Target, the addiction module toxin RelE: MLKIEKGTKYAVVYTKAFLRDFRRLDKSDRYDLQKLHTIIQQLADGEILDASPRHHRLHGDMQGFFECHIQGDWLLVYERREKELILVAQRTGTHSALFG

Starting antibody Fv: VH: EVQLQESGPSLVKPSQTLSLTCSVTGDSVSRMYLSWIRKFPGNKLEYMGYIDSKGNTYYHPSLKSRISITRDTSKNQYYLQLNSVTTEDTATYYCARHNRPYWGQGTSVTVSS VL: DIVLTQSPATLSVTPGDSVSLSCRASQSVLLMRHWYQQKSHESPRLLIKYLLFLESGIPSRFSGSGSGTDFTLSINSVETEDFGMYFCQQDFGSQDTFGGGTKLEIK

Modelled complex:
């Protein structure tokens, strides 16, 4: 798990699952990964995306996490831990790849 | 495997337009993000811009008024045009897939009277 | 533009030494940081992608690490084929930028 500190309100932490998802998207060469990191930066800076219809609380195995649309069907699953001031990037990919 | 090869003139006069071609094999240009990068004397690298798989272009702000990146899917080629060149545009020009992994071998262009 | 500052400018080593090359970004670039090698008369070759991922065909003696705005390319036990230029790159901002390079040369 990689933690990136400095320059943001929340330190960013990437899970092993996120890194596997991320590498899959990169190898497909069909995704603009800059857009993903722009959203992560906004969340790590403490920006609120609650006005977007694509910002939703998740349930089930991912209870307590949020999803955010990057573009079309492409999602980021994340969690902001306010006490620790960390942003955890949990998963990323298409809705069907993440939720089946 | 994807391969890229630059072609074009090695010498261009000031105020003229530099035109370079990148020939692509191994995959269609319509499925790739394709960029132009140049290396100045002294080993400074400058990212010039790219064309995405939908045909949208993104240029370095310092070049925006004089650069054009285009493609021809039937020939599987993409192109650089740089207008109104000066001696400061002397560089080795590379075509590359945007964000790697592999670049063309590069073509040296000198801008001189 | 995001500025990448590489250090040192030149690193002189004997084959078998282990070395680290540094890059510092003027702002956070998250995972969008990469390392290239360019040998004389060759095109740049990608070594490390997204801070951590070793490209296919690159020897395991190369590794990447970093946190915050700092990131490092490490070479464990330098071999004679490793001498040349090394560039860091970021593609987080609106424009890709490169560091000024580090020359790895034989002592």
């Amino acid at each position: 798990m990689l933690k990136i500190e400095k320059g943001t309100k929340y330190a960013v932490v990437y899970t092993k699952a996120f890194l596997r998802d991320f590498r899959r998207l990169d190898k497909s060469d069909r995704y603009d990964l800059q857009k993903l990191h722009t959203i992560i930066q906004q969340l790590a800076d403490g920006e609120i995306l609650d006005a977007s219809p694509r910002h939703h609380r998740l349930h089930g195995d991912m209870q307590g996490f949020f999803e955010c649309h990057i573009q079309g069907d492409w999602l980021l699953v994340y969690e902001r831990r306010e006490k620790e001031l960390i942003l955890v990037a949990q998963r990323t990919g298409t809705h069907s790849a993440l939720f089946g | 495997e994807v391969q890229l090869q630059e072609s074009g003139p090695s010498l261009v006069k000031p105020s003229q337009t530099l035109s370079l071609t990148c020939s692509v094999t191994g995959d269609s240009v319509s499925r790739m993000y394709l960029s132009w990068i140049r290396k100045f004397p002294g080993n400074k690298l400058e990212y010039m811009g790219y064309i995405d798989s939908k045909g949208n272009t993104y240029y370095h702000p310092s070049l925006k008024s004089r650069i054009s990146i285009t493609r021809d899917t039937s020939k599987n080629q993409y192109y650089l045009q740089l207008n109104s060149v000066t001696t400061e545009d002397t560089a080795t020009y590379y075509c590359a897939r945007h964000n790697r992994p592999y670049w063309g071998q590069g073509t040296s262009v000198t801008v001189s009277s | 533009d995001i500025v990448l500052t590489q250090s040192p400018a030149t690193l002189s080593v004997t084959p078998g030494d282990s070395v680290s090359l540094s890059c510092r970004a003027s702002q956070s670039v998250l995972l969008m940081r990469h390392w290239y090698q360019q040998k004389s008369h060759e095109s740049p070759r990608l070594l490390i992608k997204y801070l951590l991922f070793l490209e296919s065909g690159i020897p395991s003696r190369f590794s990447g690490s970093g946190s915050g705005t700092d990131f490092t390319l490490s070479i464990n036990s330098v071999e004679t084929e490793d001498f040349g230029m090394y560039f860091c790159q970021q593609d987080f901002g609106s424009q890709d930028t490169f560091g000024g390079g580090t020359k790895l040369e034989i002592k």

The site combines a hydrophobic patch (L2, V12, Y14, L19, F22) with a helical face (L33, Q34, H37, Q41) and two acidic residues, D26 and D29. The light chain (LC) makes most of the starting contacts, while the heavy chain (HC) pairs R97 with target D29. Binder residues carry HC or LC, unprefixed residues belong to the target, and numbering is sequential along each chain. All structures and binding effects here are inferred by computation, not observed.

## Variant 1

Relative to the starting design, LC K49N+F53Q is computed to be strongly negative for binding. LC K49 normally forms a salt bridge with D26, and LC F53 covers L19, F22 and R23. With two neutral amides in their place, no reliable pose emerges.

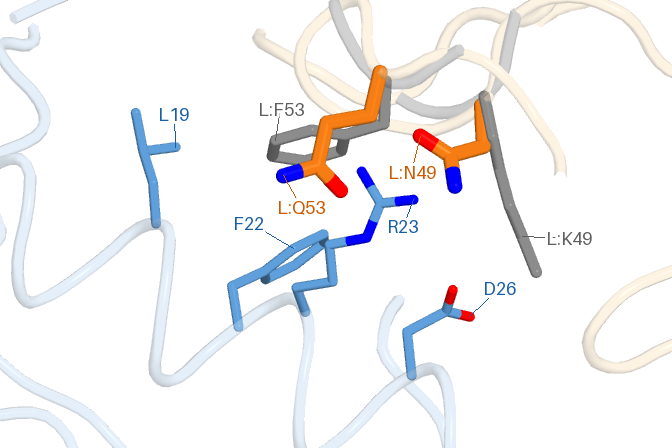
LC K49N+F53Q overlaid on the earlier pose near L19, F22, R23 and D26, with old side chains gray, new ones orange and target residues blue. Throughout, dashed lines are the polar contacts of just the one model drawn; only those that persist from model to model count as bonds in the text.

## Variant 2

The LC Y50D+F53W variant is a much weaker predicted binder than the starting design. LC Y50 originally lies against F22, D26 and L33, where aspartate may repel D26. The variant cannot be placed confidently, so the tryptophan's role is unclear.

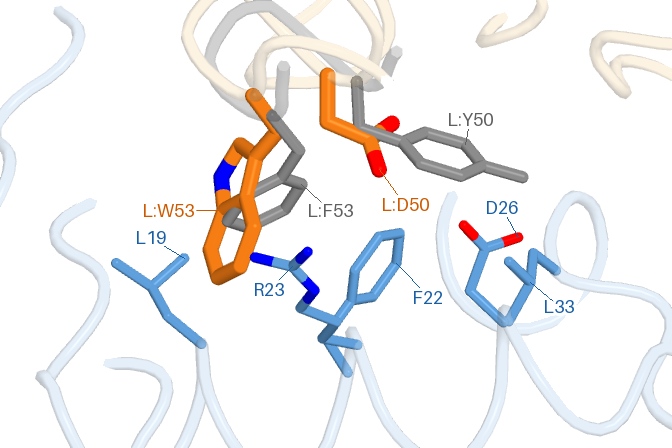
LC Y50D+F53W beside target L19, F22, R23, D26 and L33.

## Variant 3

The modeled complex suggests that HC N99K + LC L30F tightens binding over the start. LC F30 keeps the leucine's contacts with V12, H37, I40 and Q41, perhaps filling that surface better. HC K99 only grazes Q34, and LC L51 gains contact with I4. Both mutations carry forward as the working design.

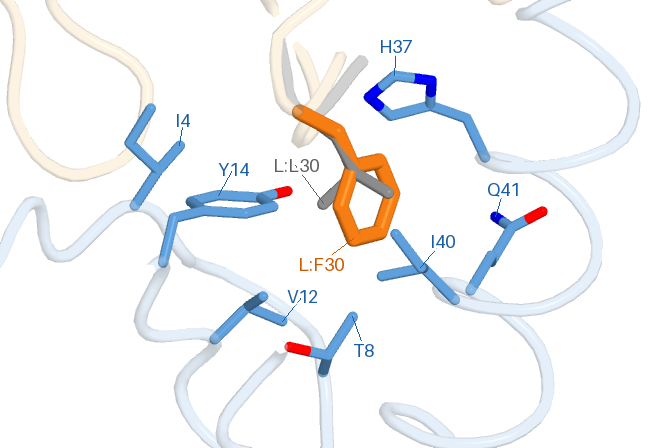
LC L30F among target V12, H37, I40 and Q41.

## Variant 4

One would expect HC R100K + LC Y50R to bind far more weakly than the working design. HC R100 pairs with D29, but its lysine replacement does not. LC R50 gains a salt bridge to D26 yet leaves L33, and other LC contacts with L2, I4 and H37 disappear.

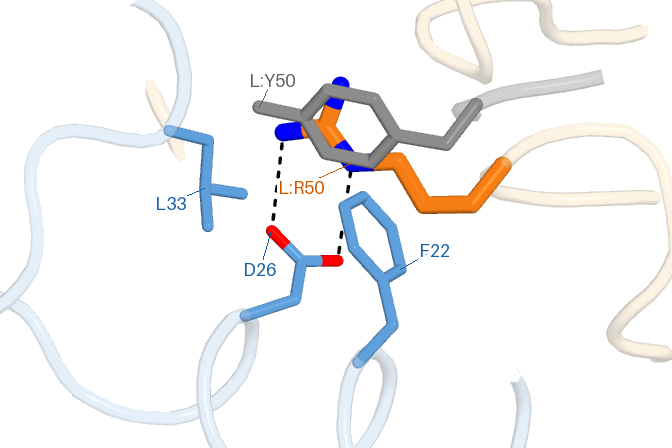
LC Y50R beside target F22, D26 and L33.

## Variant 5

Against the working design, LC Y50H+F53E computes as negative for binding. LC H50 hydrogen-bonds to D26, while LC E53 trades F22 packing for a salt bridge with R23. The pose shifts and HC R100 loses D29, so the new polar pairs apparently fail to compensate.

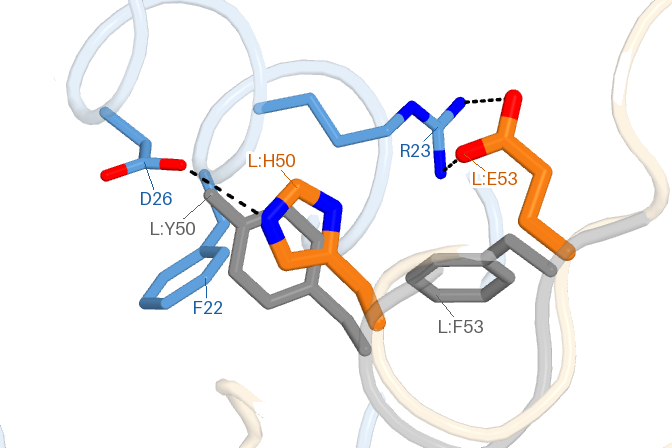
LC Y50H+F53E near target F22, R23 and D26, with the old binder overlaid on the new pose.

## Variant 6

The HC R100F + LC Y50W variant is a weaker predicted binder than the working design. LC W50 retains the tyrosine's partners and adds a hydrogen bond to D26. HC F100 cannot form the D29 salt bridge, which is the likelier cost.

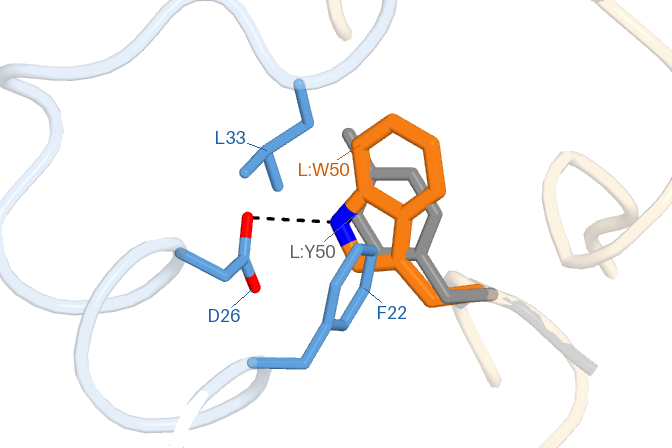
LC Y50W against target F22, D26 and L33.

## Variant 7

Modeling suggests that LC L31I+Y50F greatly loosens binding relative to the working design. LC L31 normally contacts I4, Y14, F22 and H37. Moving its branch point and removing the LC Y50 hydroxyl look conservative, yet no dependable pose remains to explain the loss.

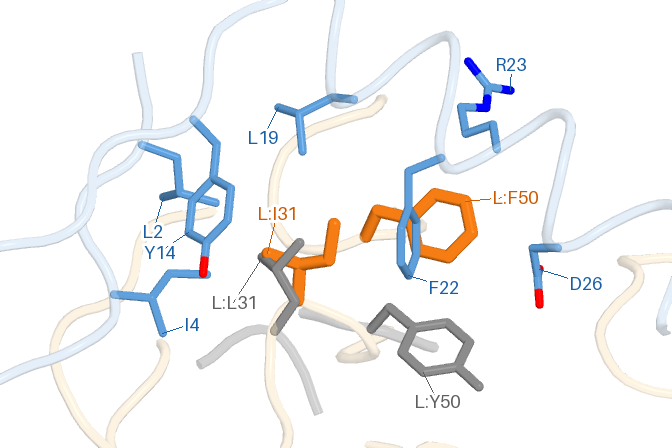
LC L31I+Y50F near target I4, Y14, F22 and D26.

## Variant 8

LC M32S+F53W+F92N is expected to bind much more weakly than the working design. LC S32 abandons the methionine's contacts with L33, Q34 and H37, and LC N92 loses H37 and Q41. LC W53 exchanges F22 for L19. The small polar side chains probably leave the helical face poorly covered.

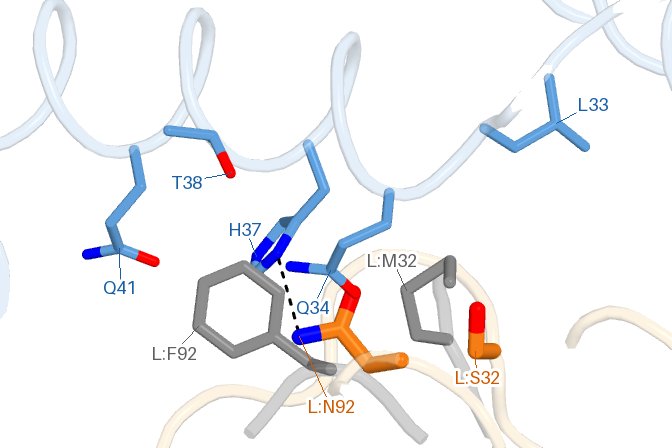
LC M32S+F92N facing target L33, Q34, H37 and Q41.

## Variant 9

Compared with the working design, HC M32R + LC G93N is computed to be positive for binding. HC R32 forms a salt bridge with D29 where methionine had no stable partner, and LC N93 turns a glancing contact with Q34 into a backbone hydrogen bond. Either may contribute, and both join the working design.

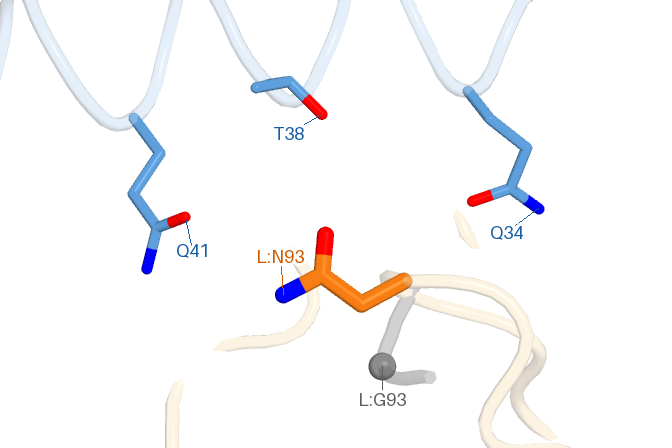
LC G93N beside target Q34, T38 and Q41.

## Variant 10

The HC R31P+Y33K + LC L31F variant is a far weaker predicted binder than the working design. Neither HC position makes substantial contact before or after. LC F31 reaches L2, I4 and L19 but leaves H37, while other LC residues lose V12, Q41 and a Q34 hydrogen bond. The ring may displace its neighbors.

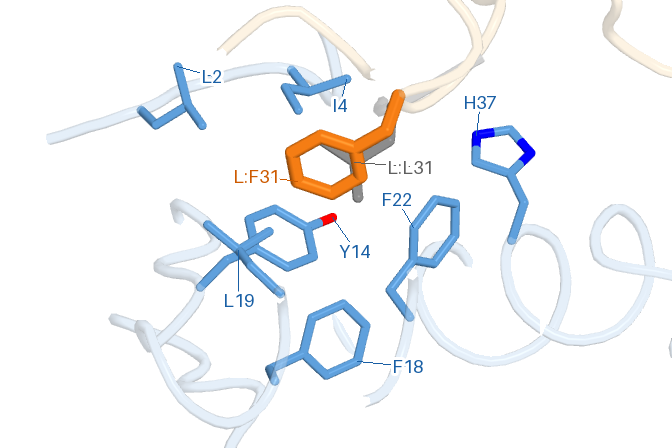
LC L31F among target L2, I4, Y14, L19, F22 and H37.

## Variant 11

The modeled complex indicates that HC Y33N+R100D + LC L31I sharply loosens binding versus the working design. HC D100 pairs with K27 instead of D29, consistent with repulsion between the acids, and LC I31 loses H37. In the shifted pose, HC R32 also releases D29.

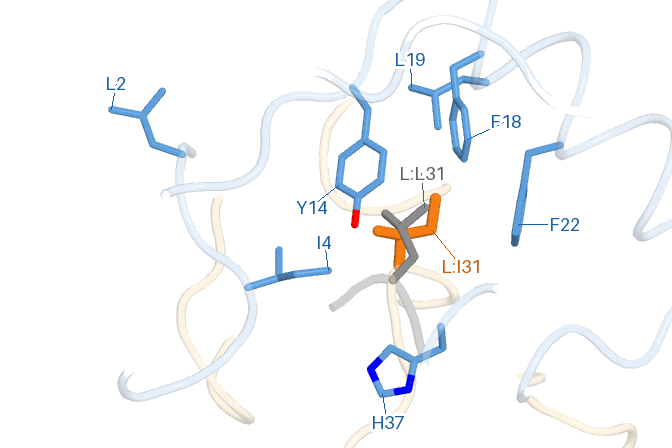
LC L31I among target I4, Y14, F22 and H37.

## Variant 12

One would expect HC R100L + LC L52M+N93Y to bind far less tightly than the working design. LC M52 preserves contact with L2 and L19, but LC Y93 loses the Q34 hydrogen bond. The pose moves and both HC salt bridges to D29 vanish, plausibly a major cost.

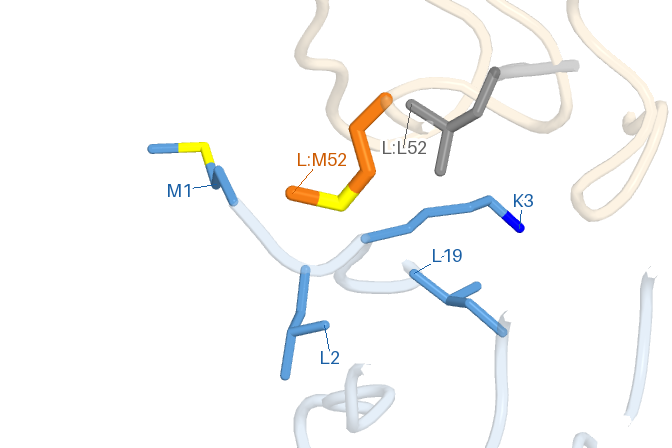
LC L52M beside target L2 and L19.

## Variant 13

LC F30Y+L52I computes as roughly flat for binding against the working design. LC Y30 still meets V12, H37, I40 and Q41, and LC I52 still meets L2 and L19. These similar side chains seem tolerated, but neither is carried forward.

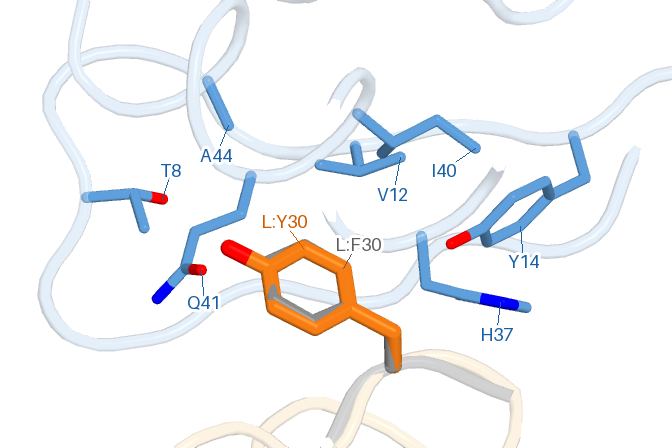
LC F30Y among target V12, H37, I40 and Q41.

## Variant 14

The HC R31L + LC L31F variant is a much weaker predicted binder than the working design. HC L31 merely brushes D29, while LC F31 again gains L2, I4 and L19 at the expense of H37. Both D29 salt bridges break, suggesting that extra local packing can compromise distant contacts.

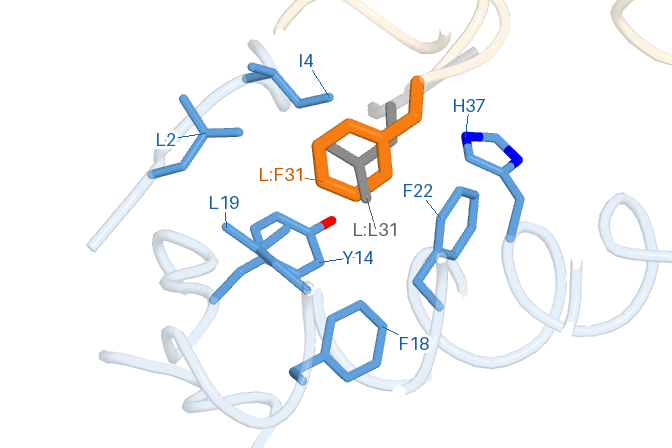
LC L31F near target L2, I4, Y14, L19, F22 and H37.

## Variant 15

Modeling suggests that LC R33L+F92Y greatly loosens binding versus the working design. LC L33 loses a marginal contact with I4, and LC Y92 hydrogen-bonds to H37 but leaves Q41. LC F30 also loses V12 and Q41, and HC R100 its D29 salt bridge. Which mutation drives this is unresolved.

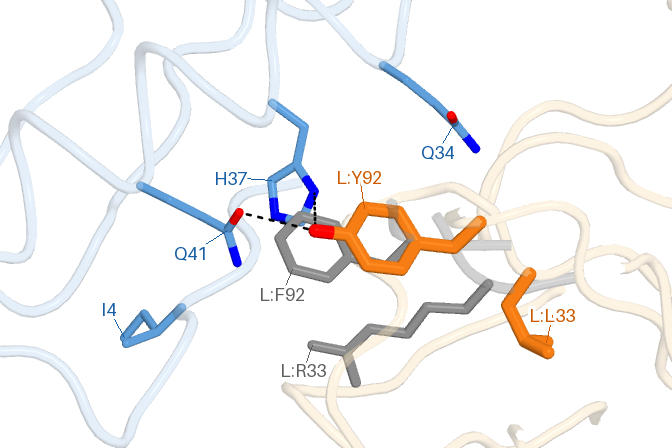
LC R33L+F92Y near target I4, Q34, H37 and Q41.

## Variant 16

HC R32S + LC M32A+F92T is expected to bind more weakly than the working design. HC S32 gives up a D29 salt bridge, while LC A32 and LC T92 scarcely reach H37. All three replacements appear too short to do their predecessors' work.

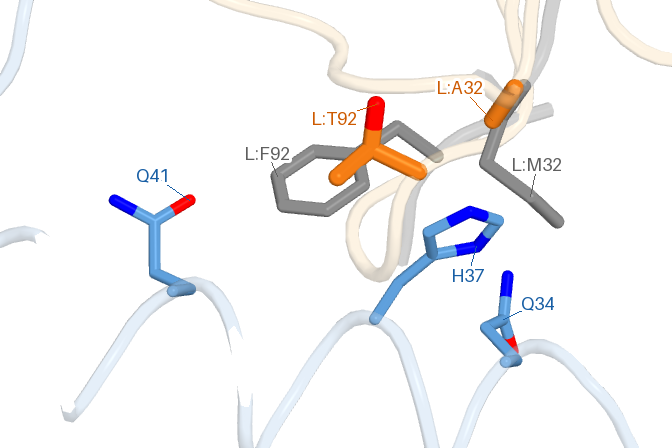
LC M32A+F92T facing target Q34, H37 and Q41.

## Variant 17

Against the working design, LC M32F+Y50H+F92W is computed to be positive for binding. LC F32 adds F22 and L33 to the methionine's Q34 and H37 contacts. The smaller LC H50 cedes L33 but keeps F22 and D26, and LC W92 covers Q34 and H37 instead of H37 and Q41. Broader aromatic coverage may outweigh LC F30's loss of V12 and I40. All three mutations enter the working design.

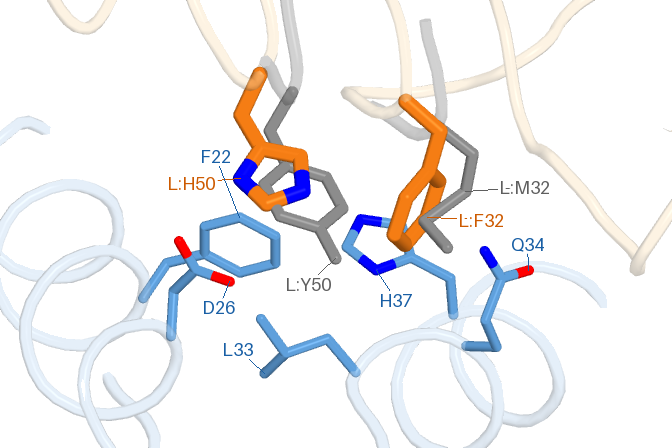
LC M32F+Y50H against target F22, D26, L33, Q34 and H37.

## Variant 18

The LC S28K+D91T variant is a far weaker predicted binder than the working design. LC K28 contacts G7 and T8 rather than K6. LC T91 retains the backbone hydrogen bond to Q34, although LC N93 loses its own. These modest changes do not fully explain so large a drop.

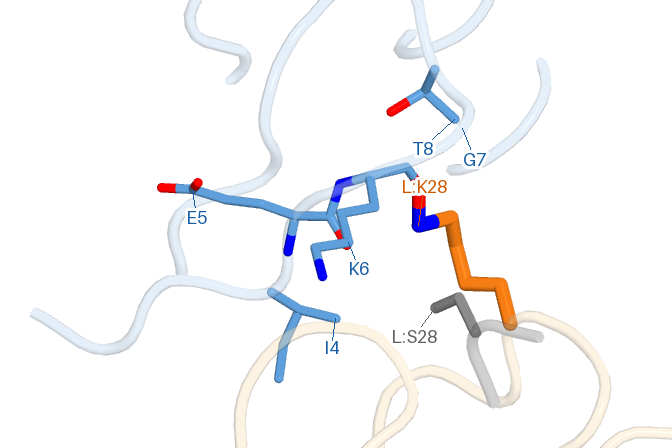
LC S28K beside target K6, G7 and T8.

## Final design and target preferences

The best design carries HC M32R+N99K and LC L30F+M32F+Y50H+F92W+G93N, and is predicted to bind far better than the start.

Final sequence: VH: EVQLQESGPSLVKPSQTLSLTCSVTGDSVSRRYLSWIRKFPGNKLEYMGYIDSKGNTYYHPSLKSRISITRDTSKNQYYLQLNSVTTEDTATYYCARHKRPYWGQGTSVTVSS VL: DIVLTQSPATLSVTPGDSVSLSCRASQSVFLFRHWYQQKSHESPRLLIKHLLFLESGIPSRFSGSGSGTDFTLSINSVETEDFGMYFCQQDWNSQDTFGGGTKLEIK

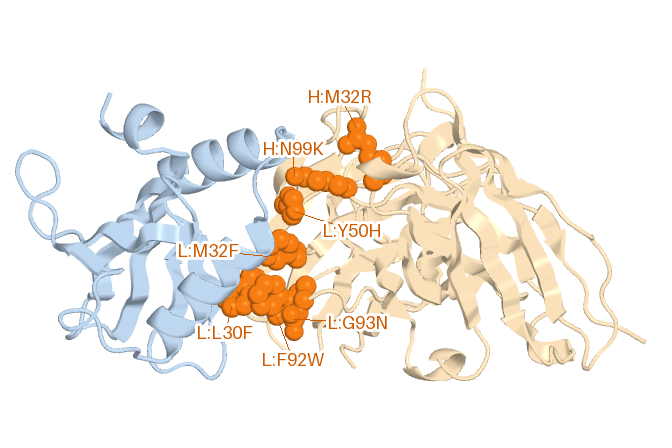
The final complex, with the target pale blue, the binder pale orange and side chains that differ from the start as orange spheres.

The predictions favor a hydrophobic LC surface with charged partners at its edge, although every variant combines mutations, so individual preferences remain inferences. Aromatic side chains at LC 30, 32 and 92 cover the helix around H37. Leucine at LC 31 and phenylalanine at LC 53 suit the patch around L19 and F22, with tyrosine or, in the final combination, histidine at LC 50. Arginines at HC 32 and 100 pair with D29, LC K49 pairs with D26, and LC 91 and 93 make backbone hydrogen bonds with Q34.

The same predictions argue against shrinking LC 32 or 92, replacing HC R100, putting isoleucine or phenylalanine at LC 31, or placing charged residues at LC 50 or 53. A new salt bridge or hydrogen bond appears to offer little when the variant also gives up established packing or its hold on D29.